Designing an antibody against a Bacillus ArsR family regulator

A tryptophan on one of the target's strands was the landmark of this binding site, with the antibody's heavy chain gathered around its broad ring. The target was an ArsR family transcriptional regulator from Bacillus, and the binder was an antibody Fv.

Target sequence: MLNDNVIKFKALADETRLKILYEISQNNRLCVSDLQEIFKMPQSKMSYHLKLLLSSKIITKHNQAQWSFYEVNHEEIKKLVSPAVYEMLIKRAVESK

Starting design: VH: QVQLQESGPGLVKPSETLSLTCTVSGFPVGKSYWHWVRQAPGKGLEWLGVIYGEKQTMYNTPFTSRLTISVDTSKNQFSLKLSSVTAADTAVYYCARKENLAFAHWGQGTLVTVSS VL: EIVLTQSPDFQSVTPKEKVTITCRASQSLNRSLHWYQQKPDQSPKLLIKHATTLASGIPSRFSGSGSGTDFTLTINSLEAEDAATYYCQQYYGNIITFGQGTKLEIK

Backbone model:
């Protein structure tokens, strides 16, 4: 319970991972190669961030053949943060320029 | 910058294999999502499939048994093979590049007619 | 399979008027929907990405709205050059479908 929440907060305590979370949320689901293109980031570095988000259950992974798709686990985030913080995390970049 | 050009035979006989090539300039073919989309005369757009890099493919459900998309990095090209064609496969075939989740780059299209 | 149903299939329109085209999805898409314009004998051209974002070089008279299952493309103050067929296109990460198209012609 508390230990699980610590893992989730640690996963969210990174500007890059918050941006990754936002991008996944805006596009329903994404592959690692989509995220690499958006962030201009090598696969090994992107996979590192995705692993941290996965292990905390902030995102989920769905495999289809040779493809791996990532989705936001909205229910886990809603249990962890207030509605106001949730809206900031999921909709923040829509309101930025 | 990125340009795509379809090429291949404009006429294919029924039961044979339709084969098209898309030549890419301005971007390495092994480092993006490459799609094939077709449009039967007077009809709408139909997505056929995608390849990322050299091996990651996904095909629209009706085509899983007939369609192969492949990449040739030495020529900076990707290709379509559609086996066992019928008149229903007569269409304009487009190659397209997915960039940041949208098809911002399209070839000019090439008409392929399936007729005996 | 995600089915996209556009409405109307065809519309004869008057220049300078507002035109609205709808796209309804068979399941929720969030904002995973794009709009394309296709003029006769031309390749499709990206107009709107992610339901609401205007693509580069597209005139501001085009706008997109909606999320979930109901999406709208709006052309404010139609111009003669806007006579074309318009397609919505969804993506679900890997399987892509298009709406059947909406043809606009000038009266």
């Amino acid at each position: 319970m508390l230990n699980d929440n610590v893992i989730k907060f640690k996963a969210l305590a990174d500007e890059t991972r918050l941006k990754i979370l936002y991008e996944i949320s805006q596009n329903n689901r994404l592959c690692v190669s989509d995220l690499q293109e958006i962030f201009k980031m090598p696969q090994s570095k992107m996979s590192y961030h995705l692993k941290l988000l996965l292990s905390s259950k902030i995102i989920t992974k769905h495999n289809q053949a040779q493809w791996s798709f990532y989705e936001v686990n909205h229910e886990e985030i809603k249990k962890l943060v207030s509605p106001a913080v949730y809206e900031m995390l999921i909709k923040r970049a829509v309101e930025s320029k | 910058q990125v340009q795509l050009q379809e090429s291949g035979p404009g006429l294919v006989k029924p039961s044979e294999t339709l084969s098209l090539t898309c030549t890419v300039s301005g971007f390495p073919v092994g480092k993006s999502y490459w799609h094939w989309v077709r449009q039967a005369p007077g009809k709408g757009l139909e997505w056929l499939g995608v390849i990322y890099g050299e091996k990651q493919t996904m095909y629209n459900t009706p085509f899983t048994s007939r369609l192969t998309i492949s990449v040739d990095t030495s020529k900076n090209q990707f290709s379509l093979k559609l086996s066992s064609v019928t008149a229903a496969d007569t269409a304009v075939y487009y190659c397209a590049r997915k960039e940041n989740l949208a098809f911002a780059h399209w070839g000019q299209g090439t008409l392929v007619t399936v007729s005996s | 399979e995600i089915v996209l149903t556009q409405s109307p299939d065809f519309q004869s329109v008057t220049p300078k008027e507002k035109v609205t085209i709808t796209c309804r999805a068979s399941q929720s898409l969030n904002r995973s929907l794009h709009w394309y314009q296709q003029k006769p004998d031309q390749s499709p051209k990206l107009l709107i990405k992610h339901a609401t974002t205007l693509a580069s070089g597209i005139p501001s008279r085009f706008s997109g709205s909606g999320s979930g299952t109901d999406f709208t493309l709006t052309i404010n103050s139609l111009e003669a050059e806007d006579a074309a067929t318009y397609y919505c296109q969804q993506y679900y990460g890997n399987i892509i479908t298009f709406g059947q198209g909406t043809k606009l012609e000038i009266k």

Every structure and outcome here was computed, so statements about binding describe predicted interfaces that no experiment has checked. Residues are numbered sequentially along each chain, not by an antibody scheme, and binder residues are labelled heavy or light.

At the start, that tryptophan, target W67, lay against heavy Y33 in CDR-H1 and heavy V50, Y52, Q56 and M58 in CDR-H2. CDR-H3 faced an acidic helix, where heavy K98 formed a salt bridge with target D34 and heavy R97 with target E37. Light N30 hydrogen-bonded to the backbone of target S25, and light N94 to target R29 and Q64. Each round mutated the best design so far, called the parent, and was judged against it.

Round 1 tried light I95P in CDR-L3. In a word, the prediction was neutral, and the parent stayed. Neither isoleucine nor proline made lasting contact with the target. Some contacts came and went elsewhere, but the loop apparently tolerated proline's restricted backbone.

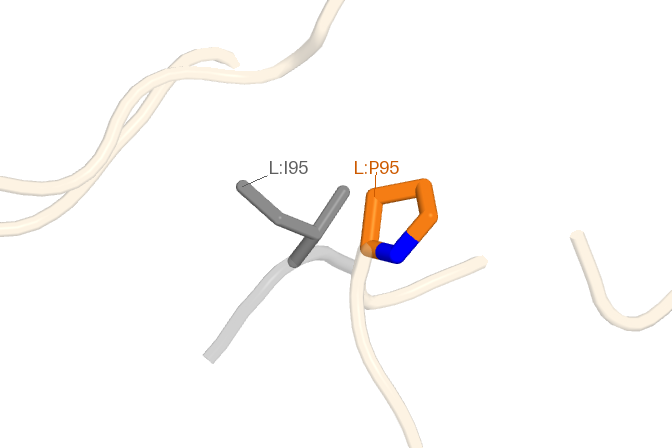
Light I95P, with the old side chain gray and the new one orange; target residues, blue in close-ups, are too distant to appear here. These views use one predicted model apiece and draw its polar contacts as dashes; some don't hold up in repeat predictions, and the text doesn't count them.

Round 2 tried heavy L101F in CDR-H3. All told, the variant was predicted to bind more weakly, and it was dropped. Leucine had rested against target N27, L30 and D34, while phenylalanine traded N27 for target I38. Both side chains are hydrophobic, so the likely issue was shape, with a flat ring fitting less well than a smaller, branched group.

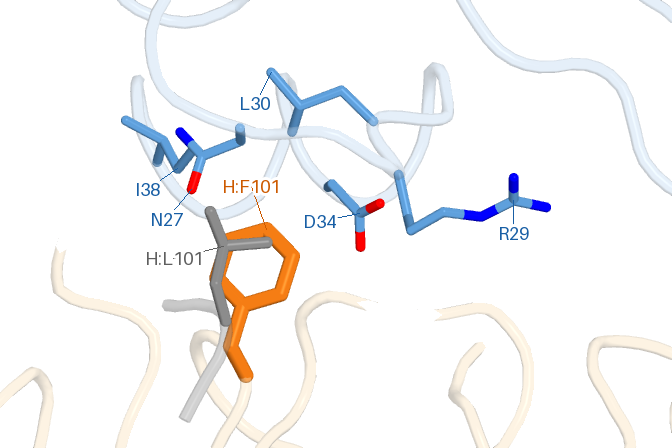
Heavy L101F with target N27, R29, L30, D34 and I38.

Round 3 combined light S32L in CDR-L1 with light Y91H in CDR-L3. By the prediction, the pair left the binder holding far less tightly, and neither was kept. Both original residues had only grazed target N27. The variant could not be placed reliably on the target, so there were no new contacts to interpret, and neither mutation could be blamed alone.

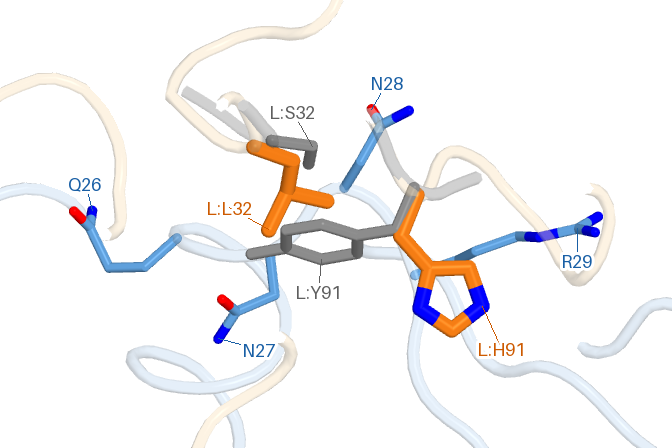
Light S32L and Y91H laid onto the parent's pose, with target Q26, N27, N28 and R29.

Round 4 tried heavy Q56S in CDR-H2. The computed verdict, in a word, was worse, so glutamine stayed. Serine still touched target W67, as glutamine had, while light N94 lost its hydrogen bond to target R29. The shorter side chain may have covered the tryptophan less fully, though the contacts did not establish that.

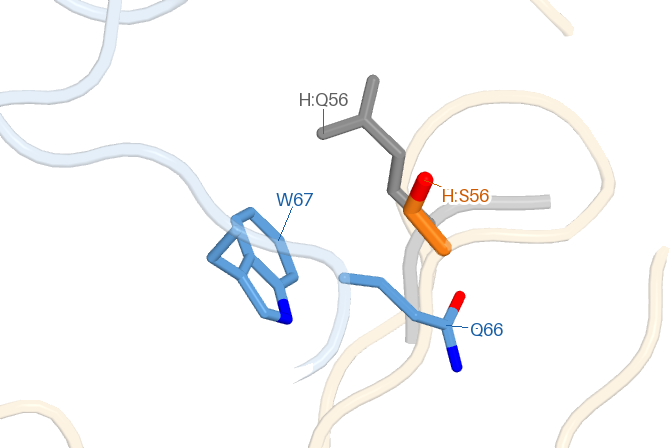
Heavy Q56S with target Q66 and W67.

Round 5 paired heavy E99D in CDR-H3 with light Y91W. Overall, the variant was expected to bind much more weakly, and the parent stood. Heavy E99 had brushed target E37, and light Y91 target N27, but the variant had no dependable bound structure. Light Y91 had now changed in two poor variants, which hinted that the tyrosine mattered, although each included another mutation.

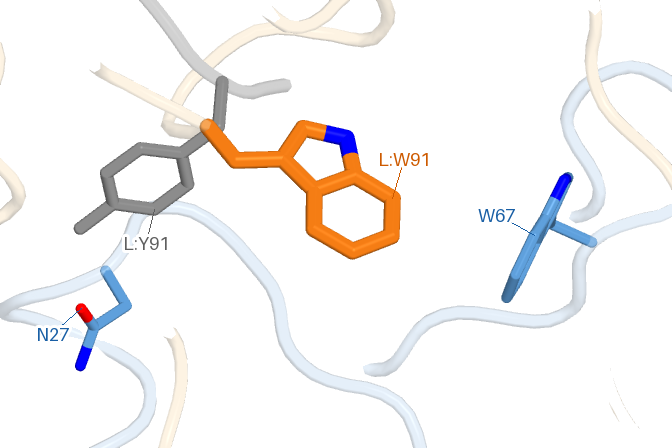
Light Y91W with target N27 and W67.

Round 6 combined heavy M58N in CDR-H2 with light N94D in CDR-L3. These left the modelled binding far looser and were discarded. Methionine had lain against target W67 and F69, and the light-chain asparagine had bonded to target R29 and Q64. No trustworthy pose emerged afterwards. A short polar group plausibly made a poor partner for the aromatic rings, but the added negative charge could also have contributed.

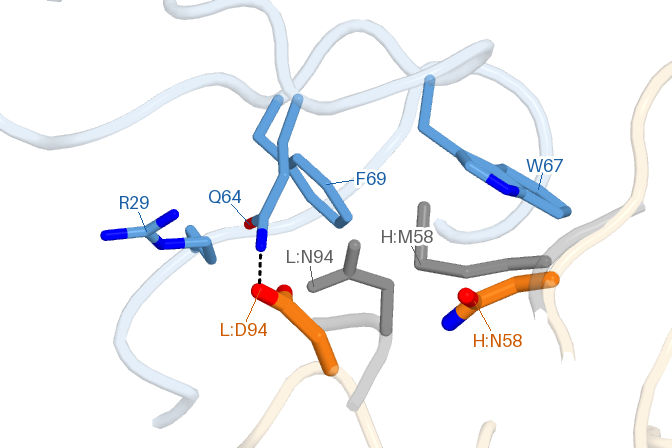
Light N94D and heavy M58N with target R29, Q64, W67 and F69.

Round 7 tried heavy M58V alone. Put briefly, the prediction was far worse, and methionine was retained. With valine, the binder had no well-defined position on the target. Because valine is also hydrophobic, greasiness alone seemed insufficient here. It is short and branches near the backbone, whereas methionine's long, flexible chain could reach across target W67 and F69.

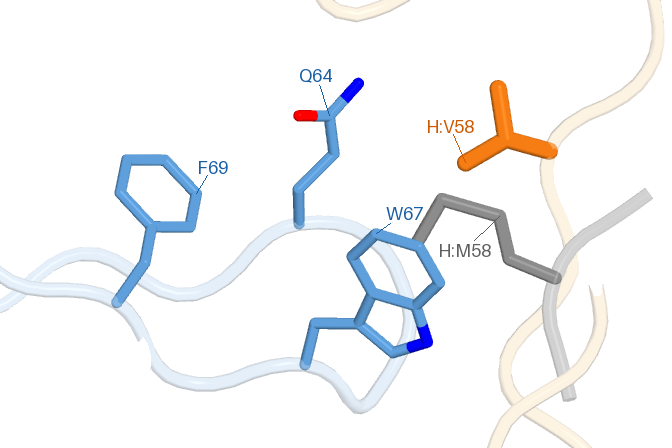
Heavy M58V with target Q64, W67 and F69.

Round 8 tried heavy Q56F. All told, predicted binding was much weaker, and the parent remained. Glutamine had leaned on target W67, and one might expect a ring to stack there, yet no reliable complex was obtained. Together with the serine result, this suggested that the position suited a long, flexible, polar side chain.

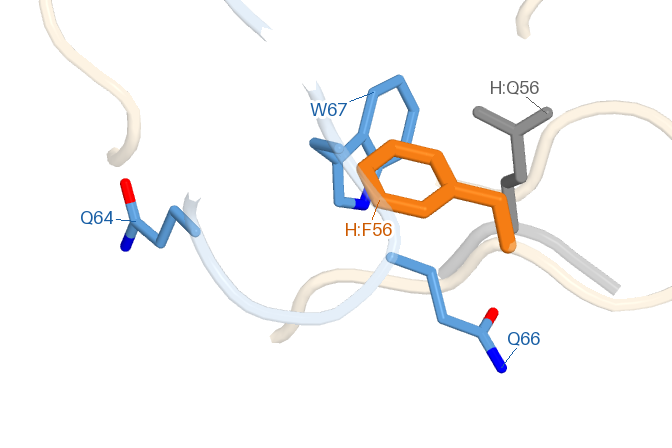
Heavy Q56F laid onto the parent's pose, with target Q64, Q66 and W67.

Round 9 tried heavy E99K. The prediction had it binding more tightly, and it became the parent. Lysine, like glutamate before it, only skimmed target E37. Elsewhere, heavy R97 lost its salt bridge to that residue and heavy L101 its contact with target N27, so direct contacts did not explain the gain. A reasonable inference was electrostatic: a positive charge had replaced a negative one near an acidic helix, and charges interact without touching.

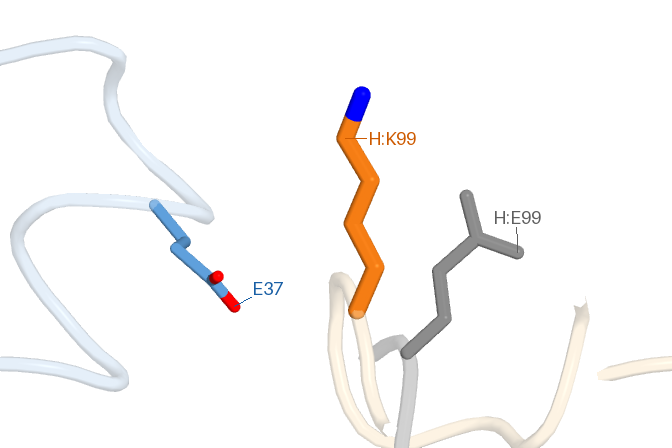
Heavy E99K with target E37.

Round 10 combined heavy Y33F in CDR-H1 with heavy N100L in CDR-H3. In a word, the computed result was better, and both were carried forward. Without the hydroxyl, heavy F33 gave up hydrogen bonds to target S33 and D34, but stayed against them and target W67 and added target C31. Heavy Y52 picked up a hydrogen bond to target S33. Heavy L100 preserved the backbone hydrogen bond to target E37 and newly nestled against target E37 and I38, while some light-chain contacts with target Q26 and N27 lapsed. More nonpolar contact along the helix may have driven the gain, but neither mutation was tested alone.

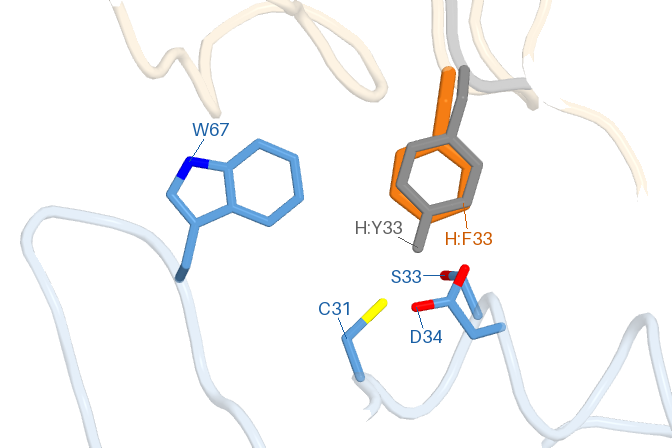
Heavy Y33F with target C31, S33, D34 and W67.

Round 11 tried light N94Q. On balance, the variant was predicted to bind no differently, and it was not adopted. The longer amide lost the hydrogen bonds to target R29 and Q64 and settled against target F69. Those bonds were perhaps worth little, as often happens when water can satisfy the same groups.

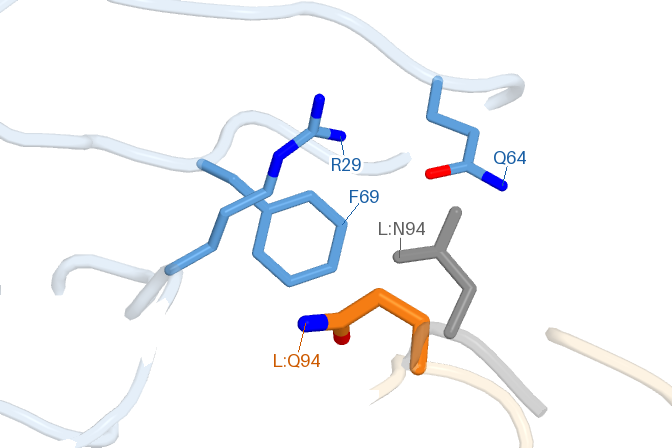
Light N94Q with target R29, Q64 and F69.

Round 12 tried heavy L101Y. It left the binder holding less tightly in the model, so leucine stayed. Tyrosine reached target E23 with a hydrogen bond and kept contact with target N27 and I38, but lost leucine's contact with target L30 and D34. Heavy Y52 and Q56 also lost bonds to the target. As with phenylalanine, a ring seemed to fit this spot poorly.

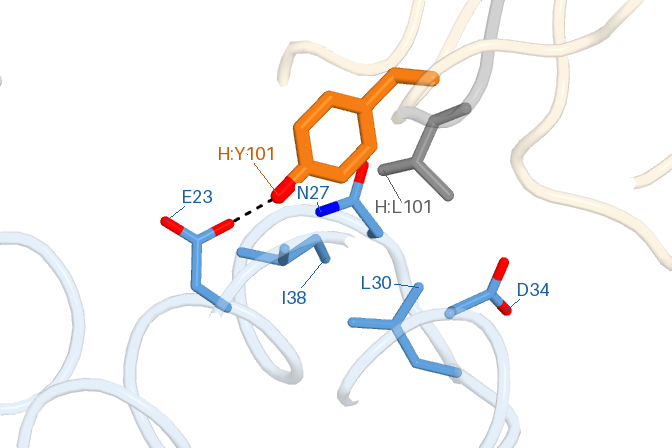
Heavy L101Y with target E23, N27, L30, D34 and I38.

Round 13 tried heavy T57Y in CDR-H2. The one-word summary of the prediction was neutral, and the parent was unchanged. Both residues hydrogen-bonded to target W67 through their own backbone, which probably explained why so different a side chain mattered so little.

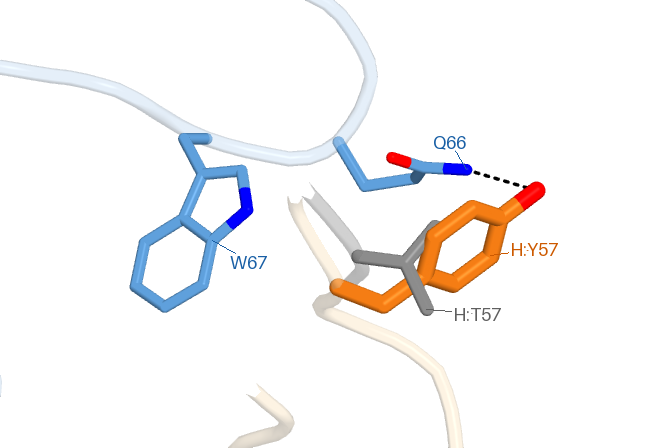
Heavy T57Y with target Q66 and W67.

Round 14 tried light R31S in CDR-L1. All told, expected binding was about the same, and arginine was kept. It had made only glancing contact with target Y22 and Q26, and serine made none that persisted. Its length and charge seemed to add little in this parent.

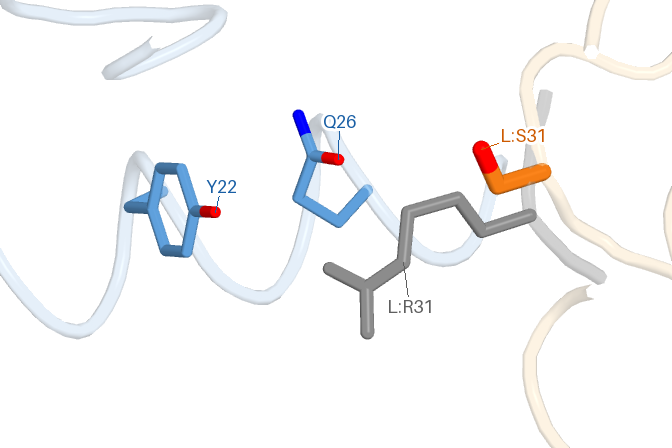
Light R31S with target Y22 and Q26.

Round 15 paired heavy M58W with light S32W. Together they left predicted binding far looser, and both were dropped. In the parent, heavy M58 lay against target W67 and F69, and light S32 bonded to the backbone of target Q26. The variant found no convincing placement. Tryptophan could have crowded either site, and the pairing concealed which.

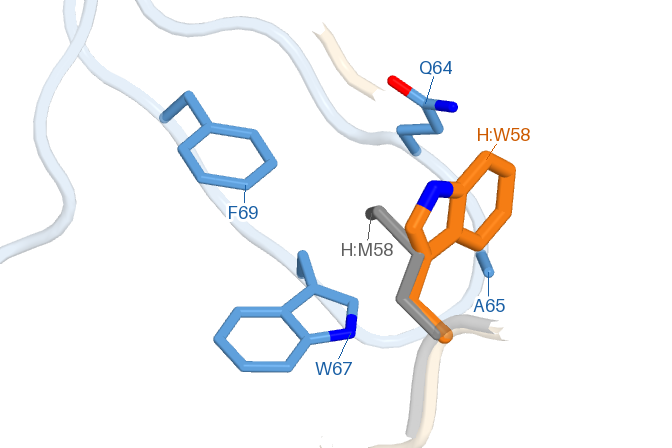
Heavy M58W laid onto the parent's pose, with target Q64, A65, W67 and F69.

Round 16 tried heavy K98G in CDR-H3. In short, the computed outcome was far worse, and lysine stayed. The mutation removed the side chain that formed the salt bridge to target D34, and the binder's position became uncertain. That charge pair was probably an anchor, although glycine may also have made the loop too flexible.

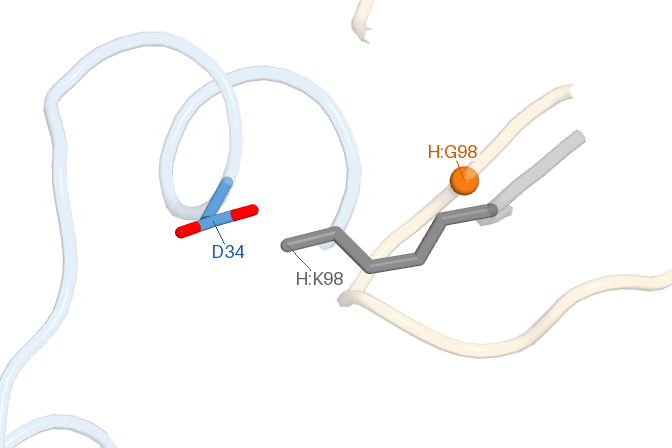
Heavy K98G with target D34.

Round 17 tried light N94G. By the prediction, it left the binder holding more tightly, and this variant became the parent. Glycine gave up the hydrogen bonds to target R29 and Q64, scarcely reaching target Q64 and F69. Meanwhile, heavy M58 gained contact with target Q64, and the backbones of heavy T57 and light L29 bonded to target Q66 and N28, respectively. Light S32 and Y92 lost bonds to target Q26 and N28. Since glutamine had shed the same asparagine bonds without benefit, the gain plausibly came from the room or flexibility that glycine offered.

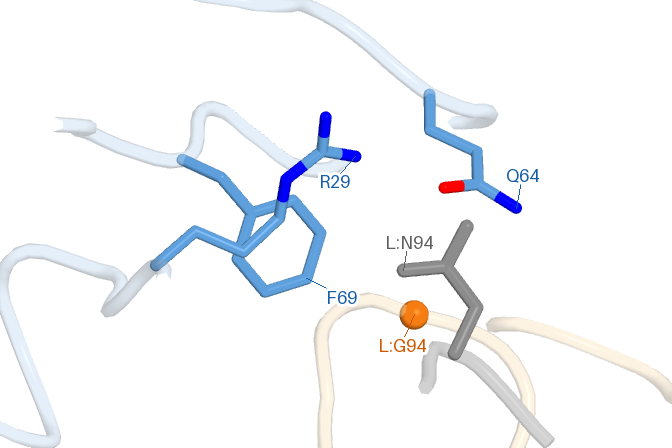
Light N94G with target R29, Q64 and F69.

Round 18 tried heavy A104Q in CDR-H3. In a word, the prediction was neutral, and alanine remained. Neither residue engaged the target steadily, and a new contact between light S32 and target N27 brought no evident advantage.

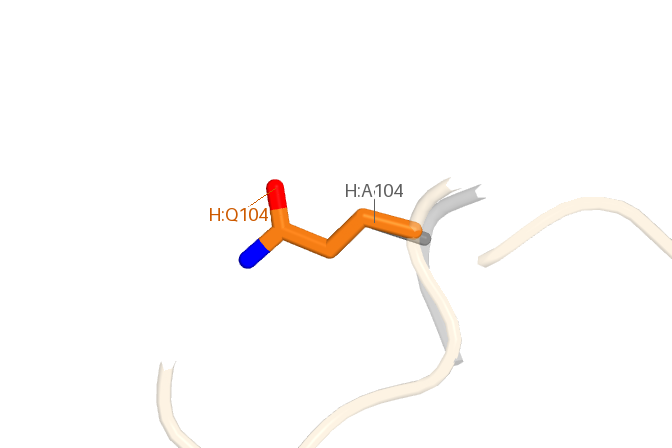
Heavy A104Q, with no target residue near enough to be drawn.

The best design overall came from round 17 and carried heavy Y33F, E99K and N100L with light N94G. It was predicted to bind far better than the starting design, through a confidently modelled interface.

Final design: VH: QVQLQESGPGLVKPSETLSLTCTVSGFPVGKSFWHWVRQAPGKGLEWLGVIYGEKQTMYNTPFTSRLTISVDTSKNQFSLKLSSVTAADTAVYYCARKKLLAFAHWGQGTLVTVSS VL: EIVLTQSPDFQSVTPKEKVTITCRASQSLNRSLHWYQQKPDQSPKLLIKHATTLASGIPSRFSGSGSGTDFTLTINSLEAEDAATYYCQQYYGGIITFGQGTKLEIK

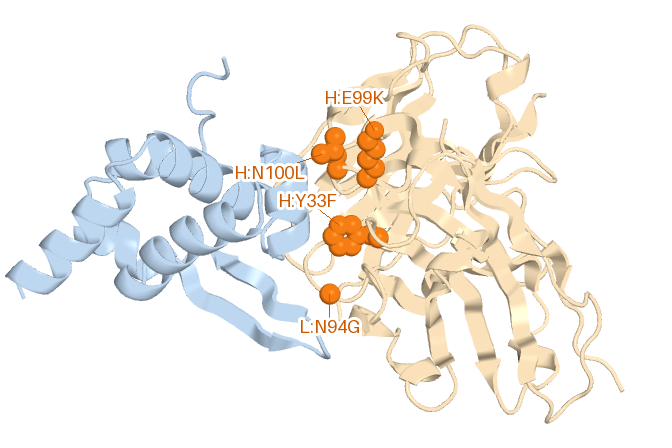
The whole final complex, with the target pale blue, the binder pale orange and the side chains that differ from the start as orange spheres.

The predictions favored a binder that enclosed target W67, here with heavy F33, V50, Y52, Q56 and M58. Heavy 58 did best with methionine's flexible hydrophobic reach toward target F69, and heavy 56 with glutamine over serine or phenylalanine. Along the acidic helix, they favored lysine at heavy 98 to pair with target D34, lysine at heavy 99 near target E37, and leucine at heavy 101 against target L30. Phenylalanine at heavy 33 and leucine at heavy 100 were favored as a pair. On the light chain, glycine was preferred at 94, while CDR-L1 and light Y91 and Y92 met target S25 through N28.

The changes to avoid, by these predictions, were removing the heavy K98 side chain, shortening heavy M58 or Q56, and placing aromatic rings at heavy 56 or 101. Light S32 and Y91 looked safest left as serine and tyrosine, though the evidence there came only from paired mutations.